The binder covered a surface of a Thalassospira acetyltransferase that ran from an exposed strand, rich in charged side chains, into a cleft lined with aromatic and aliphatic residues. An 84-residue minibinder, it met the strand with its first helix and first strand, and laid its C-terminal loop in the cleft. Every structure and binding effect described here was predicted by computation rather than measured.

Target sequence: MTIRPFQDSDAPALIAVFHRAVHELATRAYGPEQIAVWSELCPTPEQLCEIMNDGRVTFVAINENDEPVGFTDVEADGHIRFLYASPDIAGTGQVQTLYDALEAKALELGIGKLYCEASELAKSFMLKQGFSVVERRDFELRGVPIHNYAVEKRLRPRT

Starting binder sequence: HLSGRERRRKYELISLVAAEVMRRVRERQPDAEIIAAGFDGDNLVLHYSSGGKLYEAVAYYRRGRIQSMRVAEVRRMSYQPINF

Predicted starting complex, target first:
């Protein structure tokens, strides 16, 4: 597995990764109506390109067949907008490798804190990376009750 | 931690307050369509679209009433989930 910055040509494959993760993995913690409204938030390929080219740092995981299988990002203030992986690499340690690249780059850039809006699934992973839950957020998305978690991790602990 | 009963009441309150926020928003922006709503402390944070743009309404809610409300155009929603 190789990790590199986002390219515009990745967008269709990464949109497919988003939809597969939502429909195949999120069923463990979310019901069908929740999955439907979450899937509706998926960017178009054009919108994903606009987001990923706005000056943030981007990370795309590429398998041995040169196929994109996961992606994440970090904004200058430490916000992670996406952390998505194909079901094909879930639980293989490759998501850990993708996250480690993000954290290493964040440390290099002097980012003091990472934070994101995690699903139940991402929360479990982020806790293992040393994140803490700030709060559970219960909201309505297109009228459908759904939840996520505000999670954060302070970088550069006291020395 | 909220109990299941407490959580259901929270969602009922979200729906109630969001409906009133949208009623007020639509007085100025009749085409407004709600996207998401949830509480951050005592503030109902609500996102809607109007005229192809994204807006955030923040309504301070206490004692059964909206005490104040502000609206601004925004670039992104604050409550989007992320996942793998």
């Amino acid at each position: 597995m190789t990790i590199r910055p986002f390219q515009d040509s990745d967008a269709p494959a990464l949109i497919a990764v988003f939809h597969r993760a939502v429909h195949e993995l999120a069923t463990r913690a979310y019901g069908p109506e929740q999955i439907a409204v979450w899937s509706e938030l998926c960017p178009t390929p054009e919108q994903l390109c606009e987001i990923m080219n706005d000056g943030r740092v981007t990370f795309v995981a590429i398998n041995e067949n040169d196929e994109p299988v996961g992606f994440t990002d970090v904004e200058a203030d430490g916000h992670i907008r996406f952390l998505y992986a194909s079901p094909d690499i879930a639980g293989t340690g490759q998501v850990q490798t993708l996250y480690d690249a993000l954290e290493a780059k964040a440390l290099e850039l002097g980012i003091g804190k990472l934070y994101c809006e995690a699903s139940e699934l991402a929360k479990s992973f982020m806790l293992k990376q040393g994140f803490s839950v700030v709060e559970r957020r219960d909201f309505e998305l297109r009228g459908v009750p759904i939840h996520n978690y505000a999670v954060e991790k302070r970088l550069r602990p006291r020395t | 931690h909220l109990s299941g009963r407490e959580r259901r009441r929270k969602y009922e309150l979200i729906s109630l307050v969001a409906a009133e926020v949208m009623r007020r928003v639509r007085e100025r922006q009749p085409d407004a369509e709600i996207i998401a709503a949830g509480f951050d402390g005592d503030n109902l944070v609500l996102h809607y679209s109007s005229g192809g743009k994204l807006y955030e309404a923040v309504a301070y809610y206490r004692r059964g009433r909206i005490q104040s409300m502000r609206v601004a155009e925004v670039r992104r929603m604050s409550y989007q989930p992320i996942n793998f």

Target residues are identified as such below; all others belong to the binder. Each candidate was made from, and compared with, the best design so far.

The first candidate, R7N, replaced a helix arginine that formed a salt bridge with target D138 but lay against the like-charged target R136. The mutation was predicted to be tolerated, though it was not adopted. N7 made no lasting contact, so the lost attraction and the relieved repulsion may have cancelled.

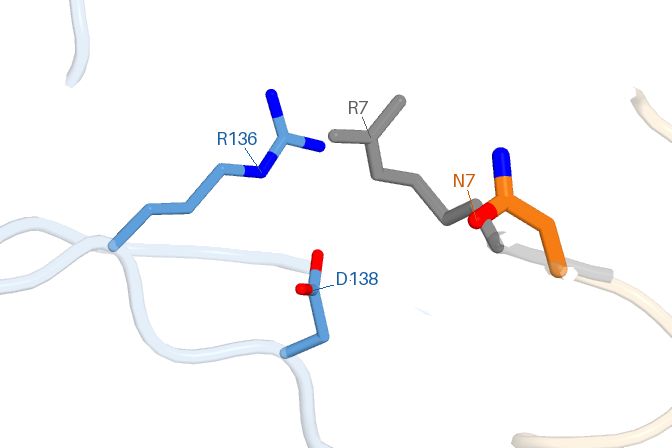
R7N near target R136 and D138, with the old side chain gray, the new one orange and target residues blue. Only one of the repeated predictions is pictured each time, with dashes for its possible hydrogen bonds; the text goes by what most predictions agree on, which may be fewer bonds.

I14V shortened a helix side chain that rested on target E140. The predicted effect was negative. Valine still reached that glutamate, but K10 lost its salt bridge to target D138, suggesting that isoleucine's bulk helped seat the helix.

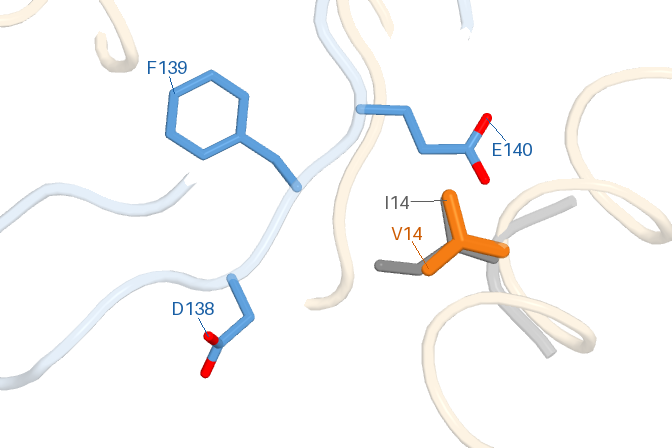
I14V beside target D138, F139 and E140.

I14S exchanged the same isoleucine for a small polar residue and was predicted to be strongly damaging. Serine no longer held target E140, and the K10 bridge again disappeared. The position apparently needed enough nonpolar surface to cover the glutamate's aliphatic stem.

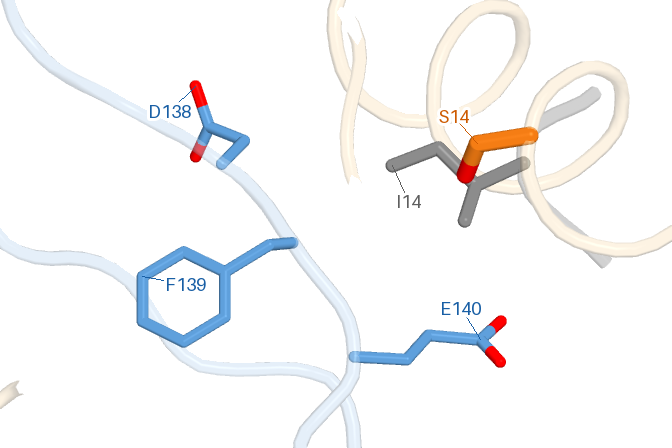
I14S beside target D138, F139 and E140.

In the loop, Q80Y replaced a glutamine hydrogen-bonded to target R81. This mutation was predicted to be advantageous and was carried forward. Tyrosine settled against target F139, as did I82, while P81 reached target E117. Contact between the aromatic rings plausibly steadied the loop.

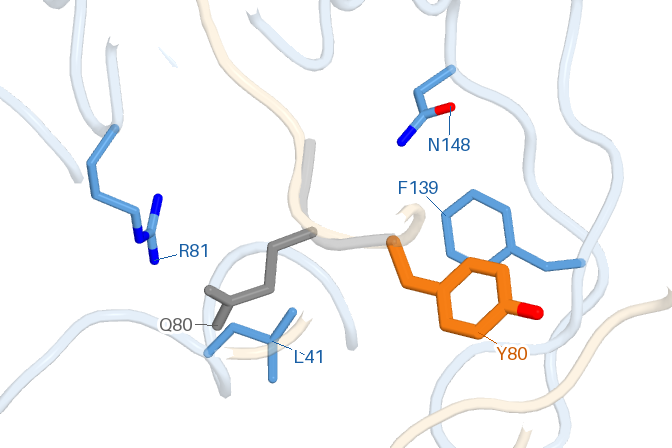
Q80Y with target L41, R81, F139 and N148.

R76M and I82S were tried together. R76 had formed salt bridges with target E75 and D77, while I82 lay among target W38, S119, F139 and I146. The predicted effect was strongly negative. Methionine found no steady partner, and serine turned to target R81. Lost charge pairing, lost hydrophobic contact or both could have been responsible.

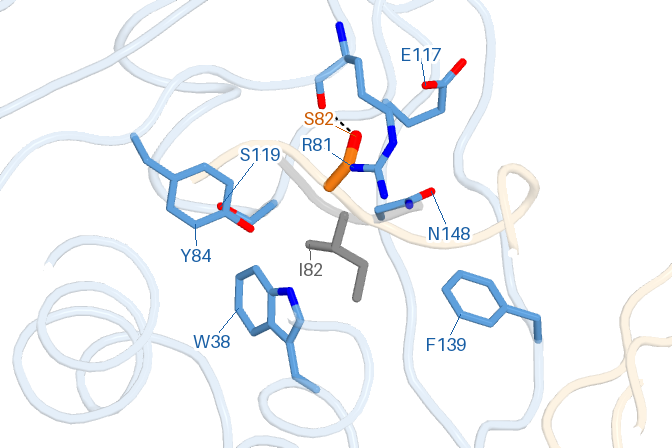
I82S with target W38, R81, S119 and F139.

Another candidate combined Y11Q with N83D. In the helix, Y11 had covered target D138 to E140 and P145 and hydrogen-bonded to the backbone of target I146; in the loop, N83 had bonded to the backbone of target I80 to L83. The pair was predicted to be severely damaging. Q11 retained only target P145, and D83 traded its hydrogen bonds for a salt bridge with target R81. Both regions probably suffered, although their shares could not be separated.

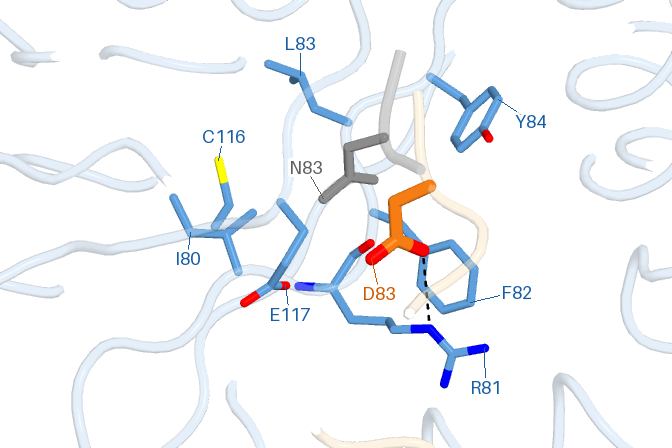
N83D with target I80, R81, F82 and L83.

I35R altered a strand residue whose backbone paired with that of target R142, and it was predicted to be damaging. The pairing survived, but R76 lost its bridges to target E75 and D77. The local contacts did not explain this distant change.

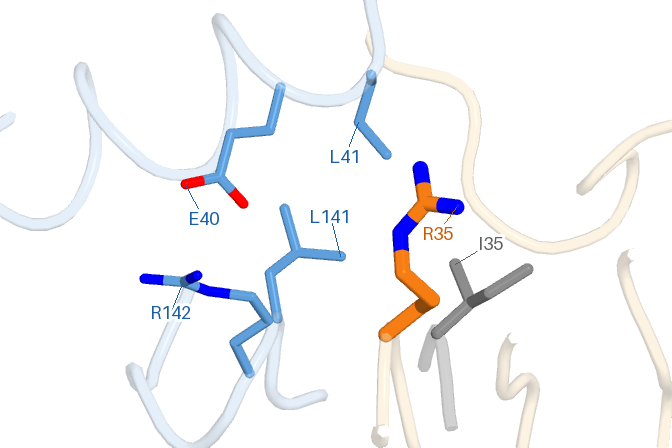
I35R near target E40, L41, L141 and R142.

N83P removed the asparagine that bonded to target I80 to L83 and also paired, through its backbone, with target E117 and S119. The predicted effect was neutral, and asparagine stayed. Proline only grazed the cleft, while F84 shifted from target A21 and L25 toward target L83 and A122. The hydrogen bonds thus seemed dispensable, perhaps because proline's rigidity compensated.

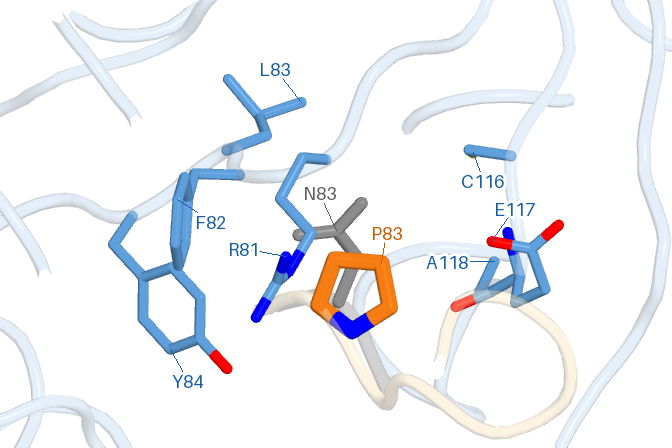
N83P with target R81, F82, L83, Y84 and E117.

A36K enlarged a strand alanine that lightly brushed target F139, E140 and L141. It was predicted to be highly damaging. Lysine pressed against target F139 and L141, while Y11 lost contact with target E140. A long, charged side chain probably fitted poorly between these hydrophobic neighbors, despite touching them more.

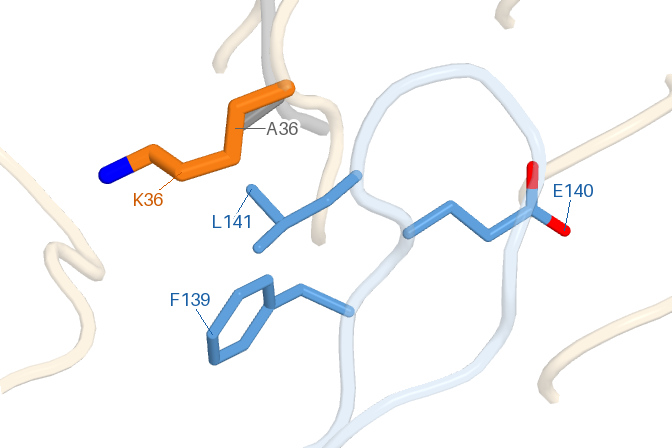
A36K against target F139, E140 and L141.

K10R was paired with F84D. K10 had bridged to target D138, and the terminal F84 had occupied a pocket formed by target A21, L25, A26, W38, Y84 and L121. Their joint predicted effect was negative. R10 preserved the bridge, whereas D84 hydrogen-bonded to target S119 and lost the pocket's aliphatic residues. The aspartate was the likelier cause, though it was not tested alone.

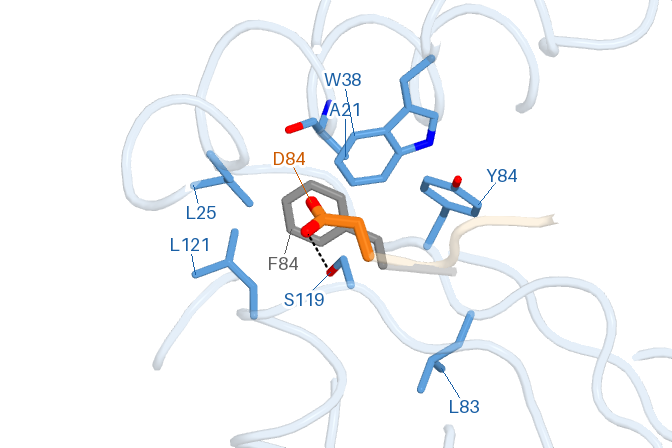
F84D among target A21, L25, W38, Y84, S119 and L121.

I34W and Y80F changed a strand residue at the fringe of target R142 and the tyrosine resting on target F139. Together they were predicted to be damaging. W34 merely skimmed target E140 and F80 kept the ring contact, but Y79 lost its backbone hydrogen bond to target N148. Either the added bulk or the missing hydroxyl may have mattered.

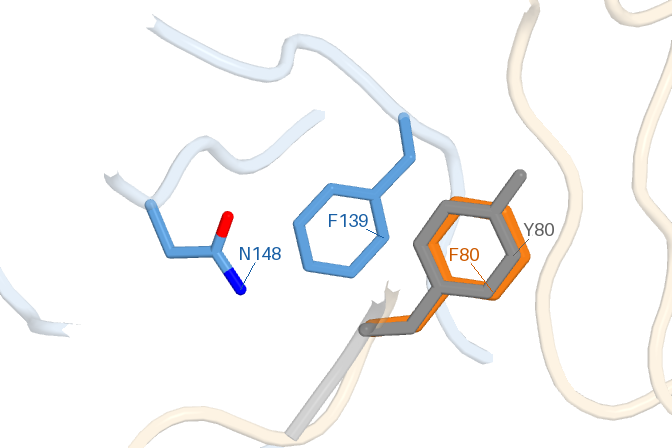
Y80F with target F139 and N148.

N83E put a longer, acidic side chain in place of the amide bonded to target I80 to L83. A negative effect was predicted. Glutamate kept the backbone pairing with target E117 and S119 but lost the side-chain bonds. Since proline had been tolerated without those bonds, the cost more likely arose from fitting a carboxylate near backbone carbonyls.

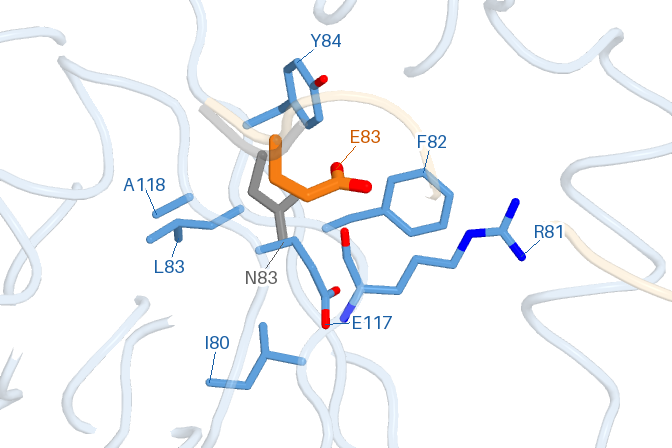
N83E with target I80, R81, F82, L83 and E117.

S78K replaced a loop serine that had no stable partner on the target. The predicted effect was positive, making this candidate the best design so far. Lysine formed a salt bridge with target E135 and lay along target R137, to which its backbone hydrogen-bonded. These gains evidently outweighed repulsion from the arginine.

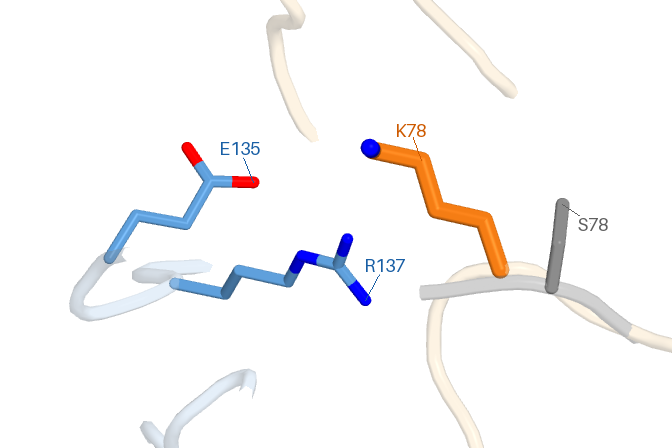
S78K beside target E135 and R137.

K78Y then substituted an aromatic ring for the lysine engaging target E135 and R137. This was predicted to be damaging. Tyrosine lost both partners and made only glancing contact with target E117, supporting the inference that the site favored a flexible cation over bulk alone.

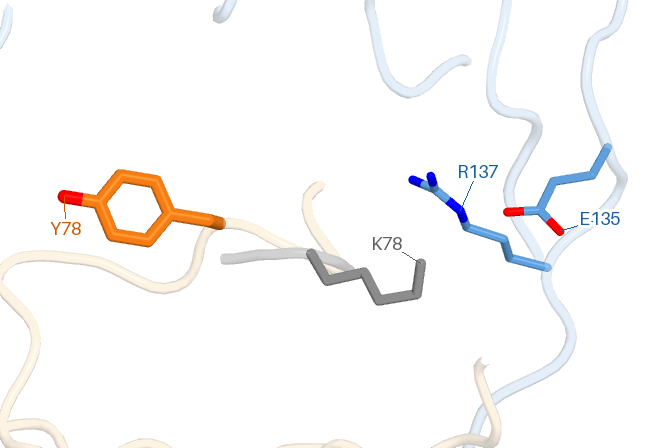
K78Y beside target E135 and R137.

Y11R and N83S replaced the tyrosine spread over target D138 to E140 and P145, and the asparagine contacting target F82, L83 and S119. A large negative effect was predicted. R11 bridged to target D138, but sat near target R136, and R7 and K10 lost their own bridges. S83 moved to target W38 and Y84. Competition for one aspartate and loss of the ring were plausible causes, though the serine could have contributed.

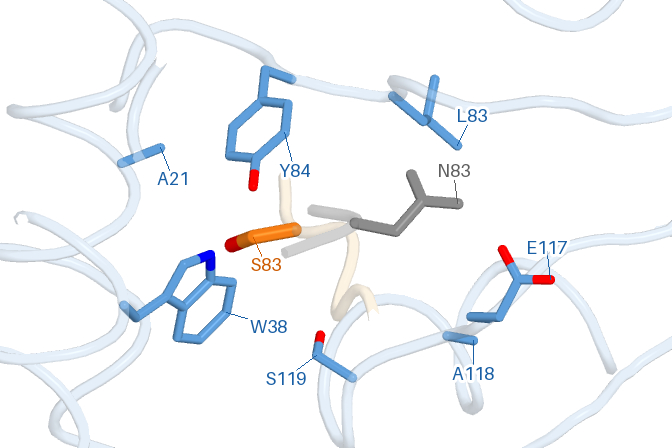
N83S with target W38, L83, Y84 and S119.

R76K and I82P changed the arginine bridging target E75 and D77 and the isoleucine lying on target W38. The combination was predicted to be advantageous, and both mutations were kept. Lysine preserved the bridges, proline nestled among target Y30, W38, S119, I146 and N148, and F84 gained target V22 and W38. Proline may have shaped the loop to the cleft, but neither mutation was isolated.

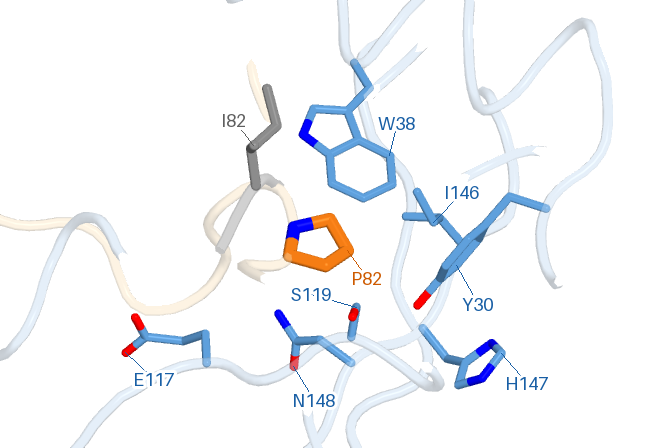
I82P among target Y30, W38, S119, I146 and N148.

The best design overall carried R76K, S78K, Q80Y and I82P. It was predicted to bind far better than the start, with a confidently modelled interface.

Final binder sequence: HLSGRERRRKYELISLVAAEVMRRVRERQPDAEIIAAGFDGDNLVLHYSSGGKLYEAVAYYRRGRIQSMRVAEVRKMKYYPPNF

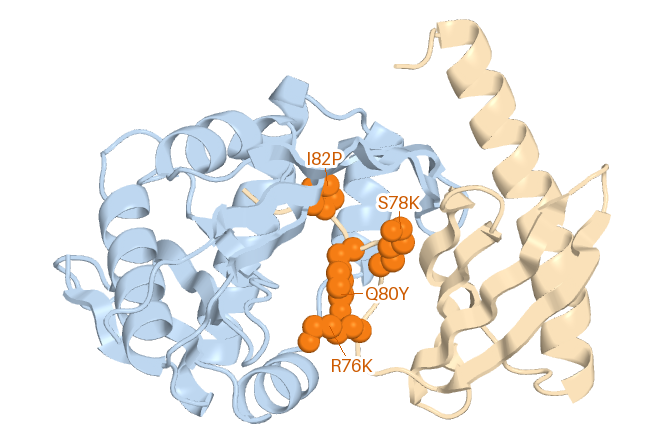
The final complex, with the target pale blue, the binder pale orange and side chains that differ from the start as orange spheres.

Along the target's exposed strand, the predictions favored a full-sized hydrophobic residue at binder position 14, isoleucine over arginine at 35, a small residue at 36 and, judging from paired mutations, tyrosine at 11. In the loop they favored lysine at 78 facing target E135, and tyrosine at 80, which in the final model lay against target H79, R81 and E117. Paired mutations also pointed to a cation at 76 for target E75 and D77, proline at 82 beside target W38, and phenylalanine at 84 in the hydrophobic pocket. Position 83 accepted asparagine or proline. The predictions disfavored shrinking position 14, crowding the strand pairing with long basic side chains, and carrying acidic residues into the cleft.